# Fitting a minibinder to a mixed polar and nonpolar site

A site that mixes nonpolar side chains with charged and polar groups poses a problem of balance: a binder must cover the oily surface while compensating any polar group that it strips of water. Here the site belongs to a Streptomyces protein containing a mycothiol-dependent maleylpyruvate isomerase metal-binding domain, and its partner is a 72-residue minibinder with four helices. All structures and binding changes described are computed predictions, not measurements.

Target sequence: MDNRHALRVVNAQFAEILSKAKEEDWELPTPCTEWSIRDLVGHVIGGHVMATSLLTGEERVAASGDTVEMWAARVERAAEGEGVLGRVVRHPVFGELSGDAAVMIRWGDVCVHTWDLAQALGVDFVPEPGLAEAALEWLVPLGSALGASGRFGEGADPGPGADAFARVLAITGRGGWAAGK

Starting binder: MIDFDSPEDQKLLNFLLYLFFLEFPDAYDNIESDETLSRFYRVIKRFIPDLDEIYSEDEFKEIVRRKLRANR

In the starting design, binder helix 1 lies across the target from Leu142 and Leu146 to Asp109 and His113. Helix 2 meets target Trp35 and His43, helix 3 reaches target Phe152, and helix 4 touches the target loop running from His91 to Gly95. Each variant is made from, and compared with, the best design so far, called the parent sequence.

## Helix 1 and the center of the site

Y18F/F47Y increases predicted affinity. In helix 1, binder Tyr18 hydrogen-bonds to target Asp109 amid largely nonpolar neighbors; Phe18 gives up that bond and sits against target Ile105, Trp138 and Leu139. In helix 3, the new Tyr47 exchanges target Trp177 for Leu146, and elsewhere binder Asn14 gains a hydrogen bond to the backbone of target Phe94. The pocket may prefer a ring without a hydroxyl, but the two mutations cannot be separated. Both are carried forward.

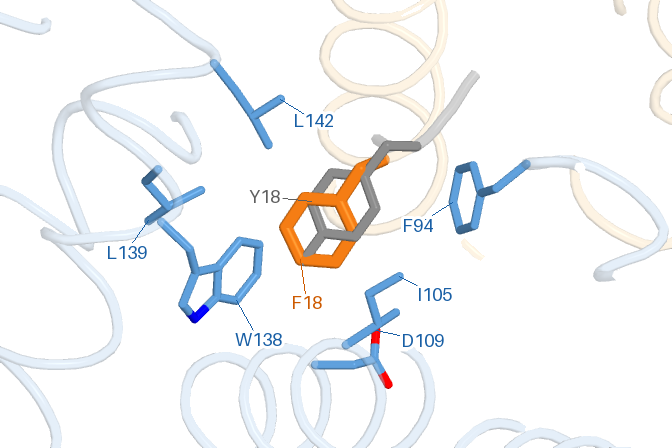
Y18F, with the old side chain in gray, the new one in orange, and target residues including Ile105, Asp109 and Trp138 in blue. Dashes in these pictures mark polar contacts in a single prediction; some don't hold up in repeat predictions, and the text doesn't count them.

F15V is expected to help, and it joins the parent sequence. Binder Phe15, in helix 1, spreads over target Leu139, Leu142, Gly143, Leu146 and Ile171, whereas valine rests on Trp138, Leu139 and Leu142. Binder Leu12 and Tyr47 now also reach target Leu142, though each loses another contact. The smaller side chain plausibly lets its neighbors settle around that leucine.

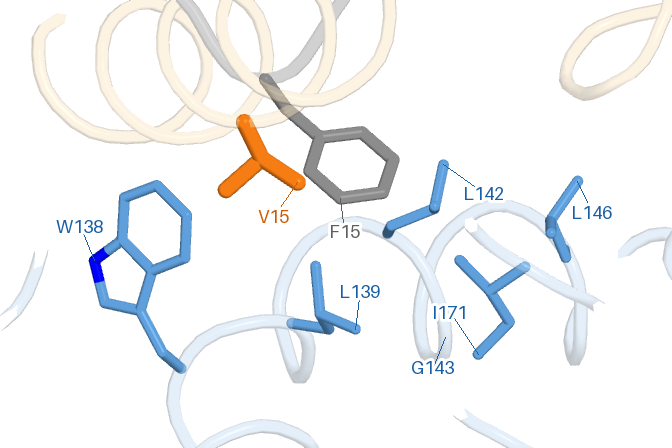
F15V beside target Trp138, Leu139, Leu142 and Leu146.

With F18S/P25W, predicted affinity decreases sharply. Binder Ser18 abandons the pocket formed by target Ile105, Gly108, Asp109 and Trp138, touching Phe94 instead. In helix 2, Pro25 lies against target Trp35 and His43, while the bulkier Trp25 meets His43 and Gly47. The binder shifts and loses its Asn14 hydrogen bond. An emptied pocket, crowding at helix 2, or both could be responsible.

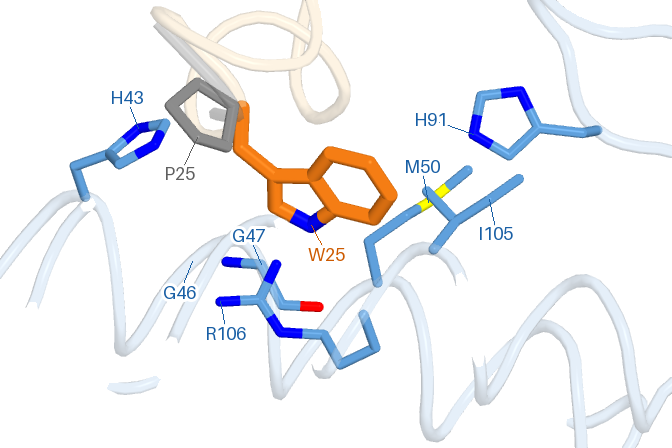
P25W near target His43, Gly47 and Met50, with the old binder laid onto the new pose.

F18I/K67Y is also expected to hurt badly. Binder Ile18 is still nonpolar, yet it leaves the pocket for target Phe94 and Leu142 as the binder moves. In helix 4, Lys67 lies against target Phe94 and hydrogen-bonds to its backbone, whereas Tyr67 finds no lasting partner. A branched side chain may be a poor substitute for a flat ring, although the loss of the lysine could matter as much.

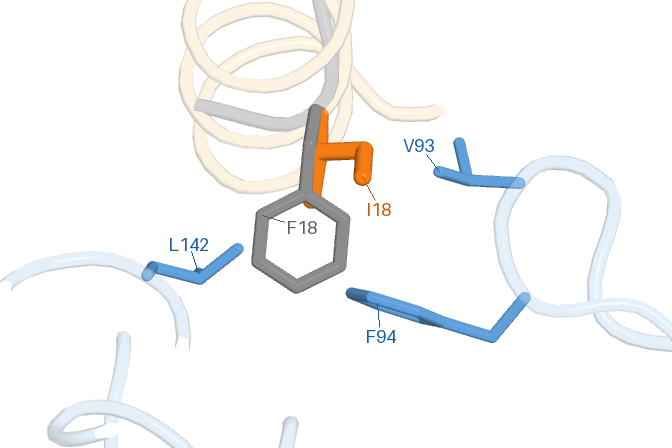
F18I with target Val93, Phe94 and Leu142, the old binder superimposed on the new pose.

## Behind the interface

Predicted affinity increases with I44V/F60L. Neither binder position, in helices 3 and 4 respectively, holds a stable contact with the target before or after. Binder Asp26 gains contact with target Trp35 and binder Leu17 loses target Val93, which hardly explains the result. The smaller side chains may adjust the packing between the binder's helices. Both mutations enter the parent sequence.

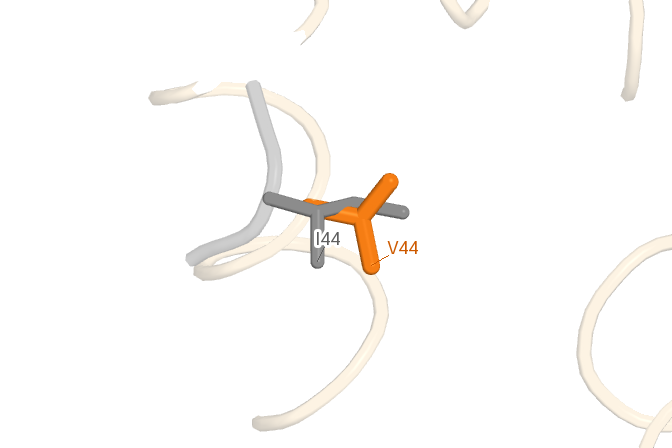
I44V, with no target residue near enough to be drawn.

## The rim of the site and the outer surface

Y28I/N71D causes a large decrease in predicted affinity. In helix 2, binder Tyr28 covers target His91 and Val93, but isoleucine reaches only Val93. In helix 4, Asn71 fits against target Pro92 and Gly95 and hydrogen-bonds to the Val93 backbone, while Asp71 merely grazes target Arg90. Aspartate lacks the amide's hydrogen-bond donor and costs more to dehydrate, a possible cause that this pair alone cannot establish.

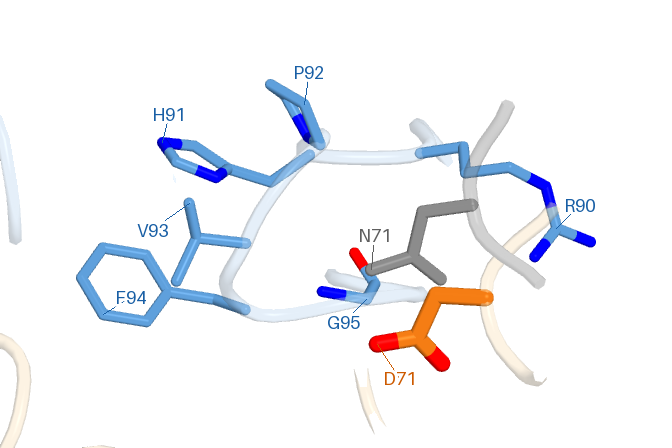
N71D alongside target residues Arg90 to Gly95.

E23Q/D26G leaves predicted affinity about the same, so the parent sequence stands. At the end of helix 1, binder Glu23 only brushes target Arg174, and glutamine is similarly peripheral. Binder Gly26 retains little of the aspartate's contact with target Trp35, suggesting that this contact contributes little.

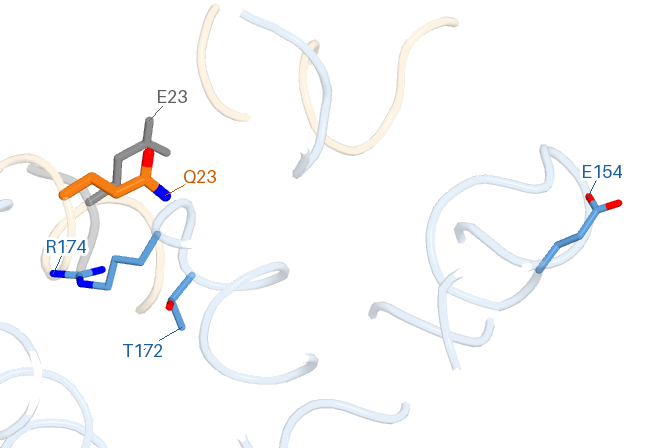
E23Q near target Glu154, Thr172 and Arg174.

The charge reversal E53K is expected neither to help nor to hurt. This binder loop position engages the target with neither side chain, which probably explains its tolerance of either charge.

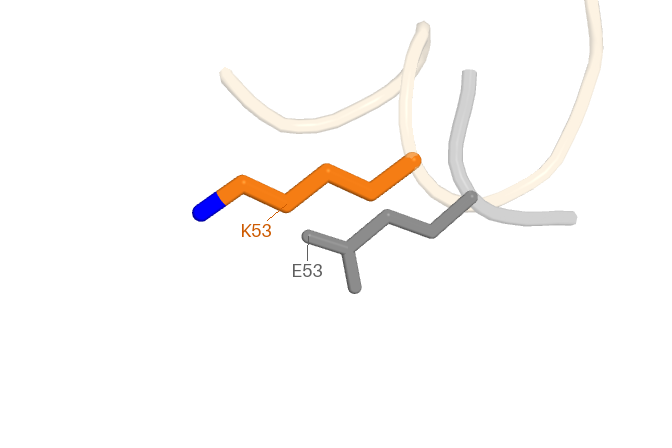
E53K, with no target residue close enough to show.

D9G likewise has no clear effect on predicted affinity. Binder residue 9, in helix 1, makes no persistent target contact in either form. Glycine generally destabilizes helices, but no such cost is apparent in this prediction.

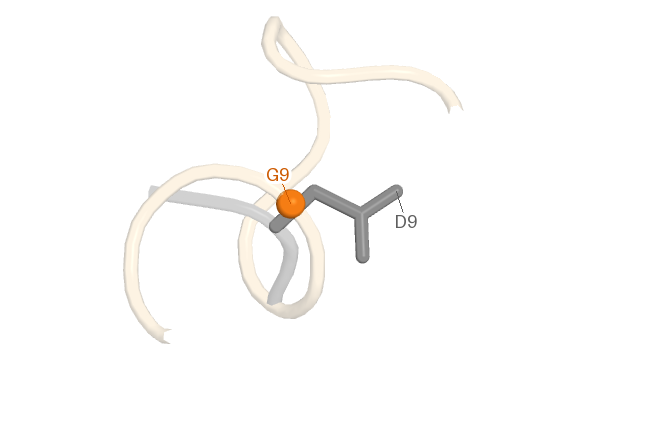
D9G, with no target residue within drawing range.

For E23Q/Y28E, predicted affinity holds steady. Binder Gln23 rests against target Thr172, and Glu28 replaces the tyrosine's packing against target His91 and Val93 with a hydrogen bond to His91. The polar contact may offset the lost ring, or the ring may simply matter little.

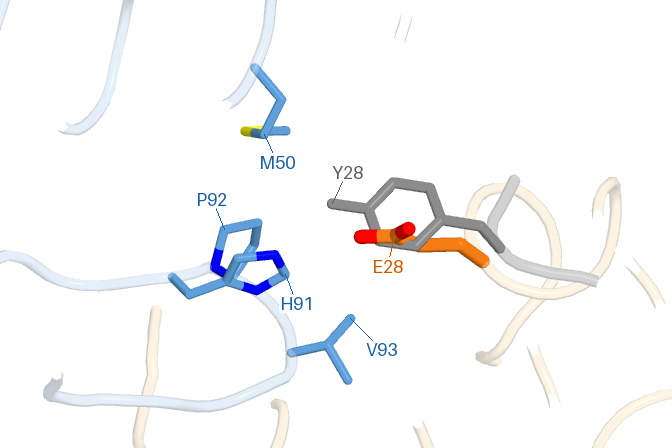
Y28E beside target Met50, His91, Pro92 and Val93.

L12R/R72N is roughly neutral for predicted binding. In helix 1, binder Leu12 touches target Leu142 and Leu146, whereas arginine lies against Ala145. At the binder's C terminus, Asn72 trades a glancing contact with target Arg90 for packing against Pro92 and a hydrogen bond to its backbone. The two effects may be small or may cancel.

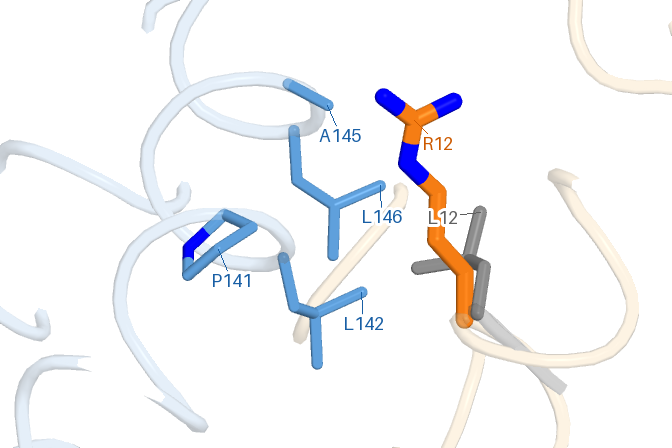
L12R with target Pro141, Leu142, Ala145 and Leu146.

Predicted affinity is essentially unchanged by Y28E/E32G. Binder Glu28 again hydrogen-bonds to target His91, and binder loop residue 32 has no regular target partner before or after. Tolerance of glutamate in a second pairing strengthens the inference that position 28 need not be aromatic.

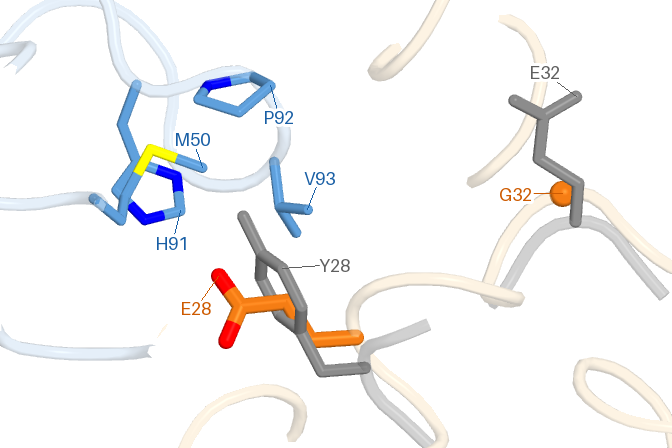
The Y28E/E32G variant, with target Met50, His91, Pro92 and Val93.

E23Q/Y28I makes no appreciable difference to predicted affinity. Binder Ile28 only skims target Val93, while Gln23 meets target Thr172 and Gly173, and binder Asp26 gains a hydrogen bond to target Trp35. Since isoleucine is tolerated here, N71D becomes the likelier cause of the drop with Y28I/N71D, although it is not tested alone.

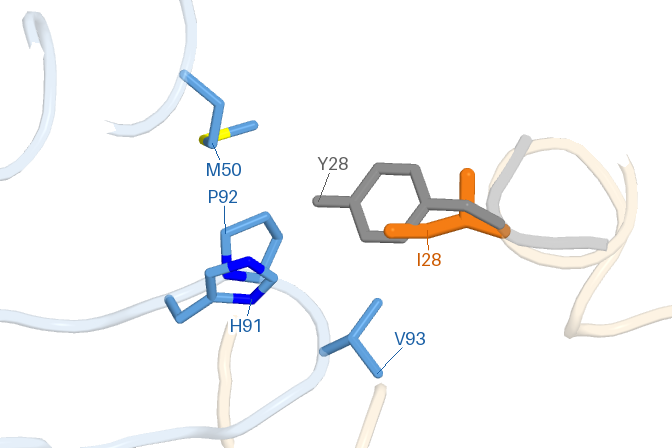
Y28I near target Met50, His91, Pro92 and Val93.

## Around the target's Val93 and Phe94

L68F decreases predicted affinity steeply. Binder Leu68, in helix 4, sits against target Val93, and phenylalanine touches both Val93 and Pro92. Elsewhere, however, binder Phe21 loses target Phe94, and binder Pro25 and Asp26 lose target Cys32 and Trp35, respectively. The helix 2 losses also occur in a neutral variant, so the more plausible explanation is that the larger ring disturbs the fit around the target loop.

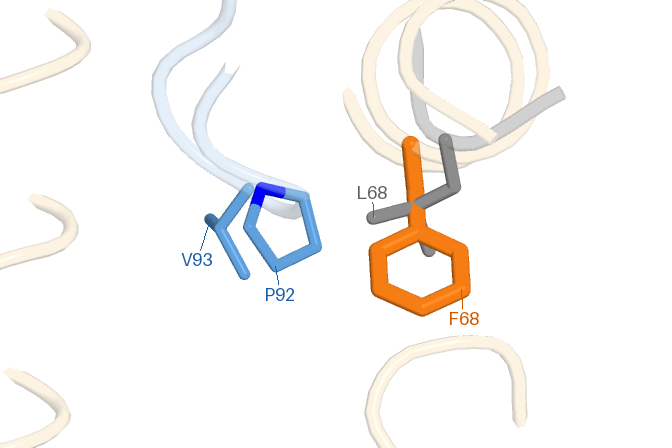
L68F next to target Pro92 and Val93.

N71L is expected to hurt. Binder Leu71 packs against target Val93 and Gly95, and its backbone bonds to target Arg90, but the asparagine's hydrogen bond to the Val93 backbone is gone. Binder Leu17 and Lys67 also stop packing against target Phe94. Together with the aspartate variant, this suggests that the loop favors a neutral amide able to donate a hydrogen bond.

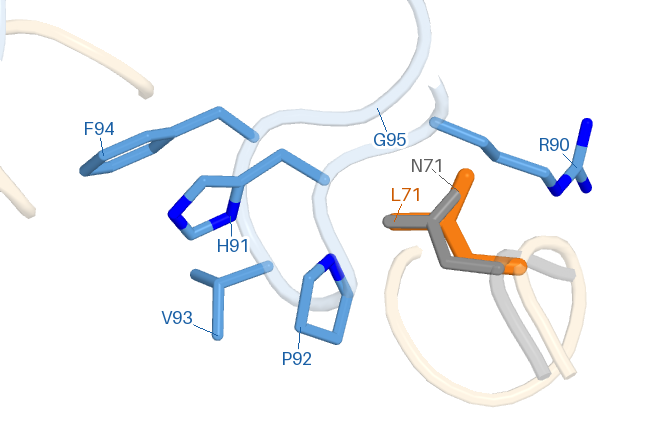
N71L with the target segment from Arg90 to Gly95.

A large decrease in predicted affinity follows F21L/K67I. In helix 1, binder Phe21 spans target Val93 and Phe94, while leucine keeps only Val93. Binder Ile67 loses both the lysine's packing and its hydrogen bond to target Phe94, and binder Leu17 slides from that residue to Val93. Releasing Phe94 from several sides probably accounts for the loss, though each mutation's share is unknown.

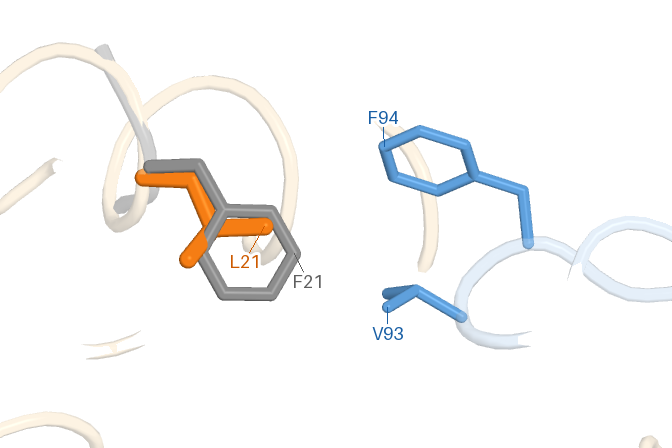
F21L beside target Val93 and Phe94.

With F21Y, predicted affinity decreases. The binder's ring leaves target Val93 and Phe94 for His43 and Asp109, and binder Leu19 loses target Ile171. The added hydroxyl may draw the ring toward polar neighbors without repaying the nonpolar packing that it gives up. The parent sequence is retained.

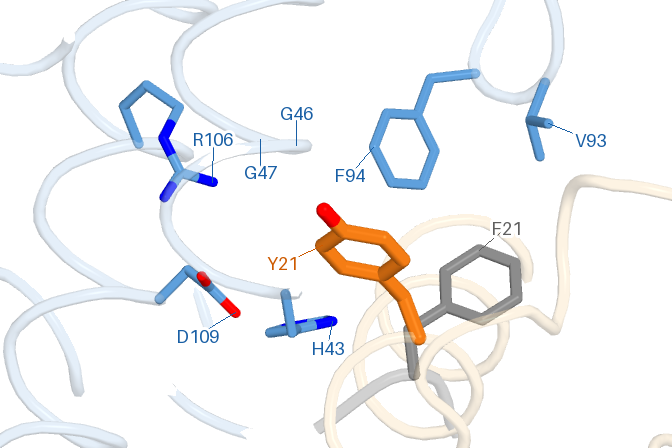
F21Y among target His43, Val93, Phe94 and Asp109.

## What the target asks of a binder

The best design overall is F15V/Y18F/I44V/F47Y/F60L. Its predicted affinity is far above that of the starting binder, and its interface is modelled with confidence.

Final binder: MIDFDSPEDQKLLNVLLFLFFLEFPDAYDNIESDETLSRFYRVVKRYIPDLDEIYSEDELKEIVRRKLRANR

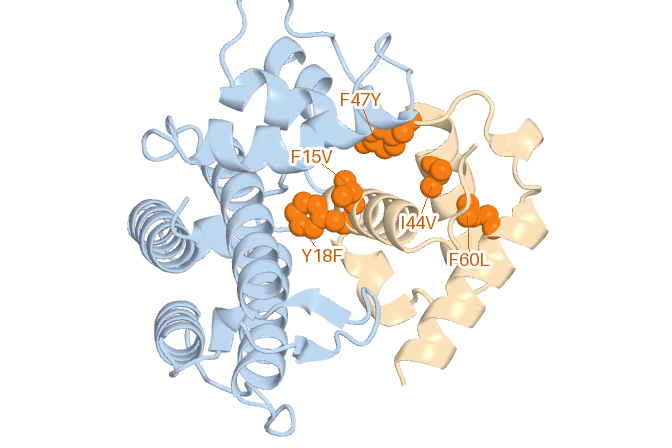
The final complex, with the target in pale blue, the binder in pale orange, and the side chains that differ from the start as orange spheres.

The predictions favor a largely nonpolar face on binder helix 1. Phe18 fills the pocket lined by target Ile105, Gly108, Asp109, Trp138 and Leu139, and a compact Val15 suits the surface at target Trp138 and Leu142. Binder Leu19 and Leu22, never varied, extend this face to target Thr172. Alongside, binder Pro25 lies against target Trp35 and His43, and Tyr47 touches target Leu142 and hydrogen-bonds to the Ile171 backbone. Behind the interface, binder Val44 and Leu60 are favored as a pair.

The target loop from His91 to Gly95 appears to need both close packing and partners for its backbone. On the binder, that means phenylalanine at 21, leucine at 68, and hydrogen-bond donors such as Asn14, Lys67 and Asn71. The predictions disfavor a hydroxyl on ring 21, an aromatic ring at 68 and loss of the amide at 71, as well as the paired mutations that remove Phe18, Pro25 or Lys67. Binder positions 9, 12, 23, 26, 28, 32, 53 and 72 accept the substitutions tried, with no clear gain in predicted affinity.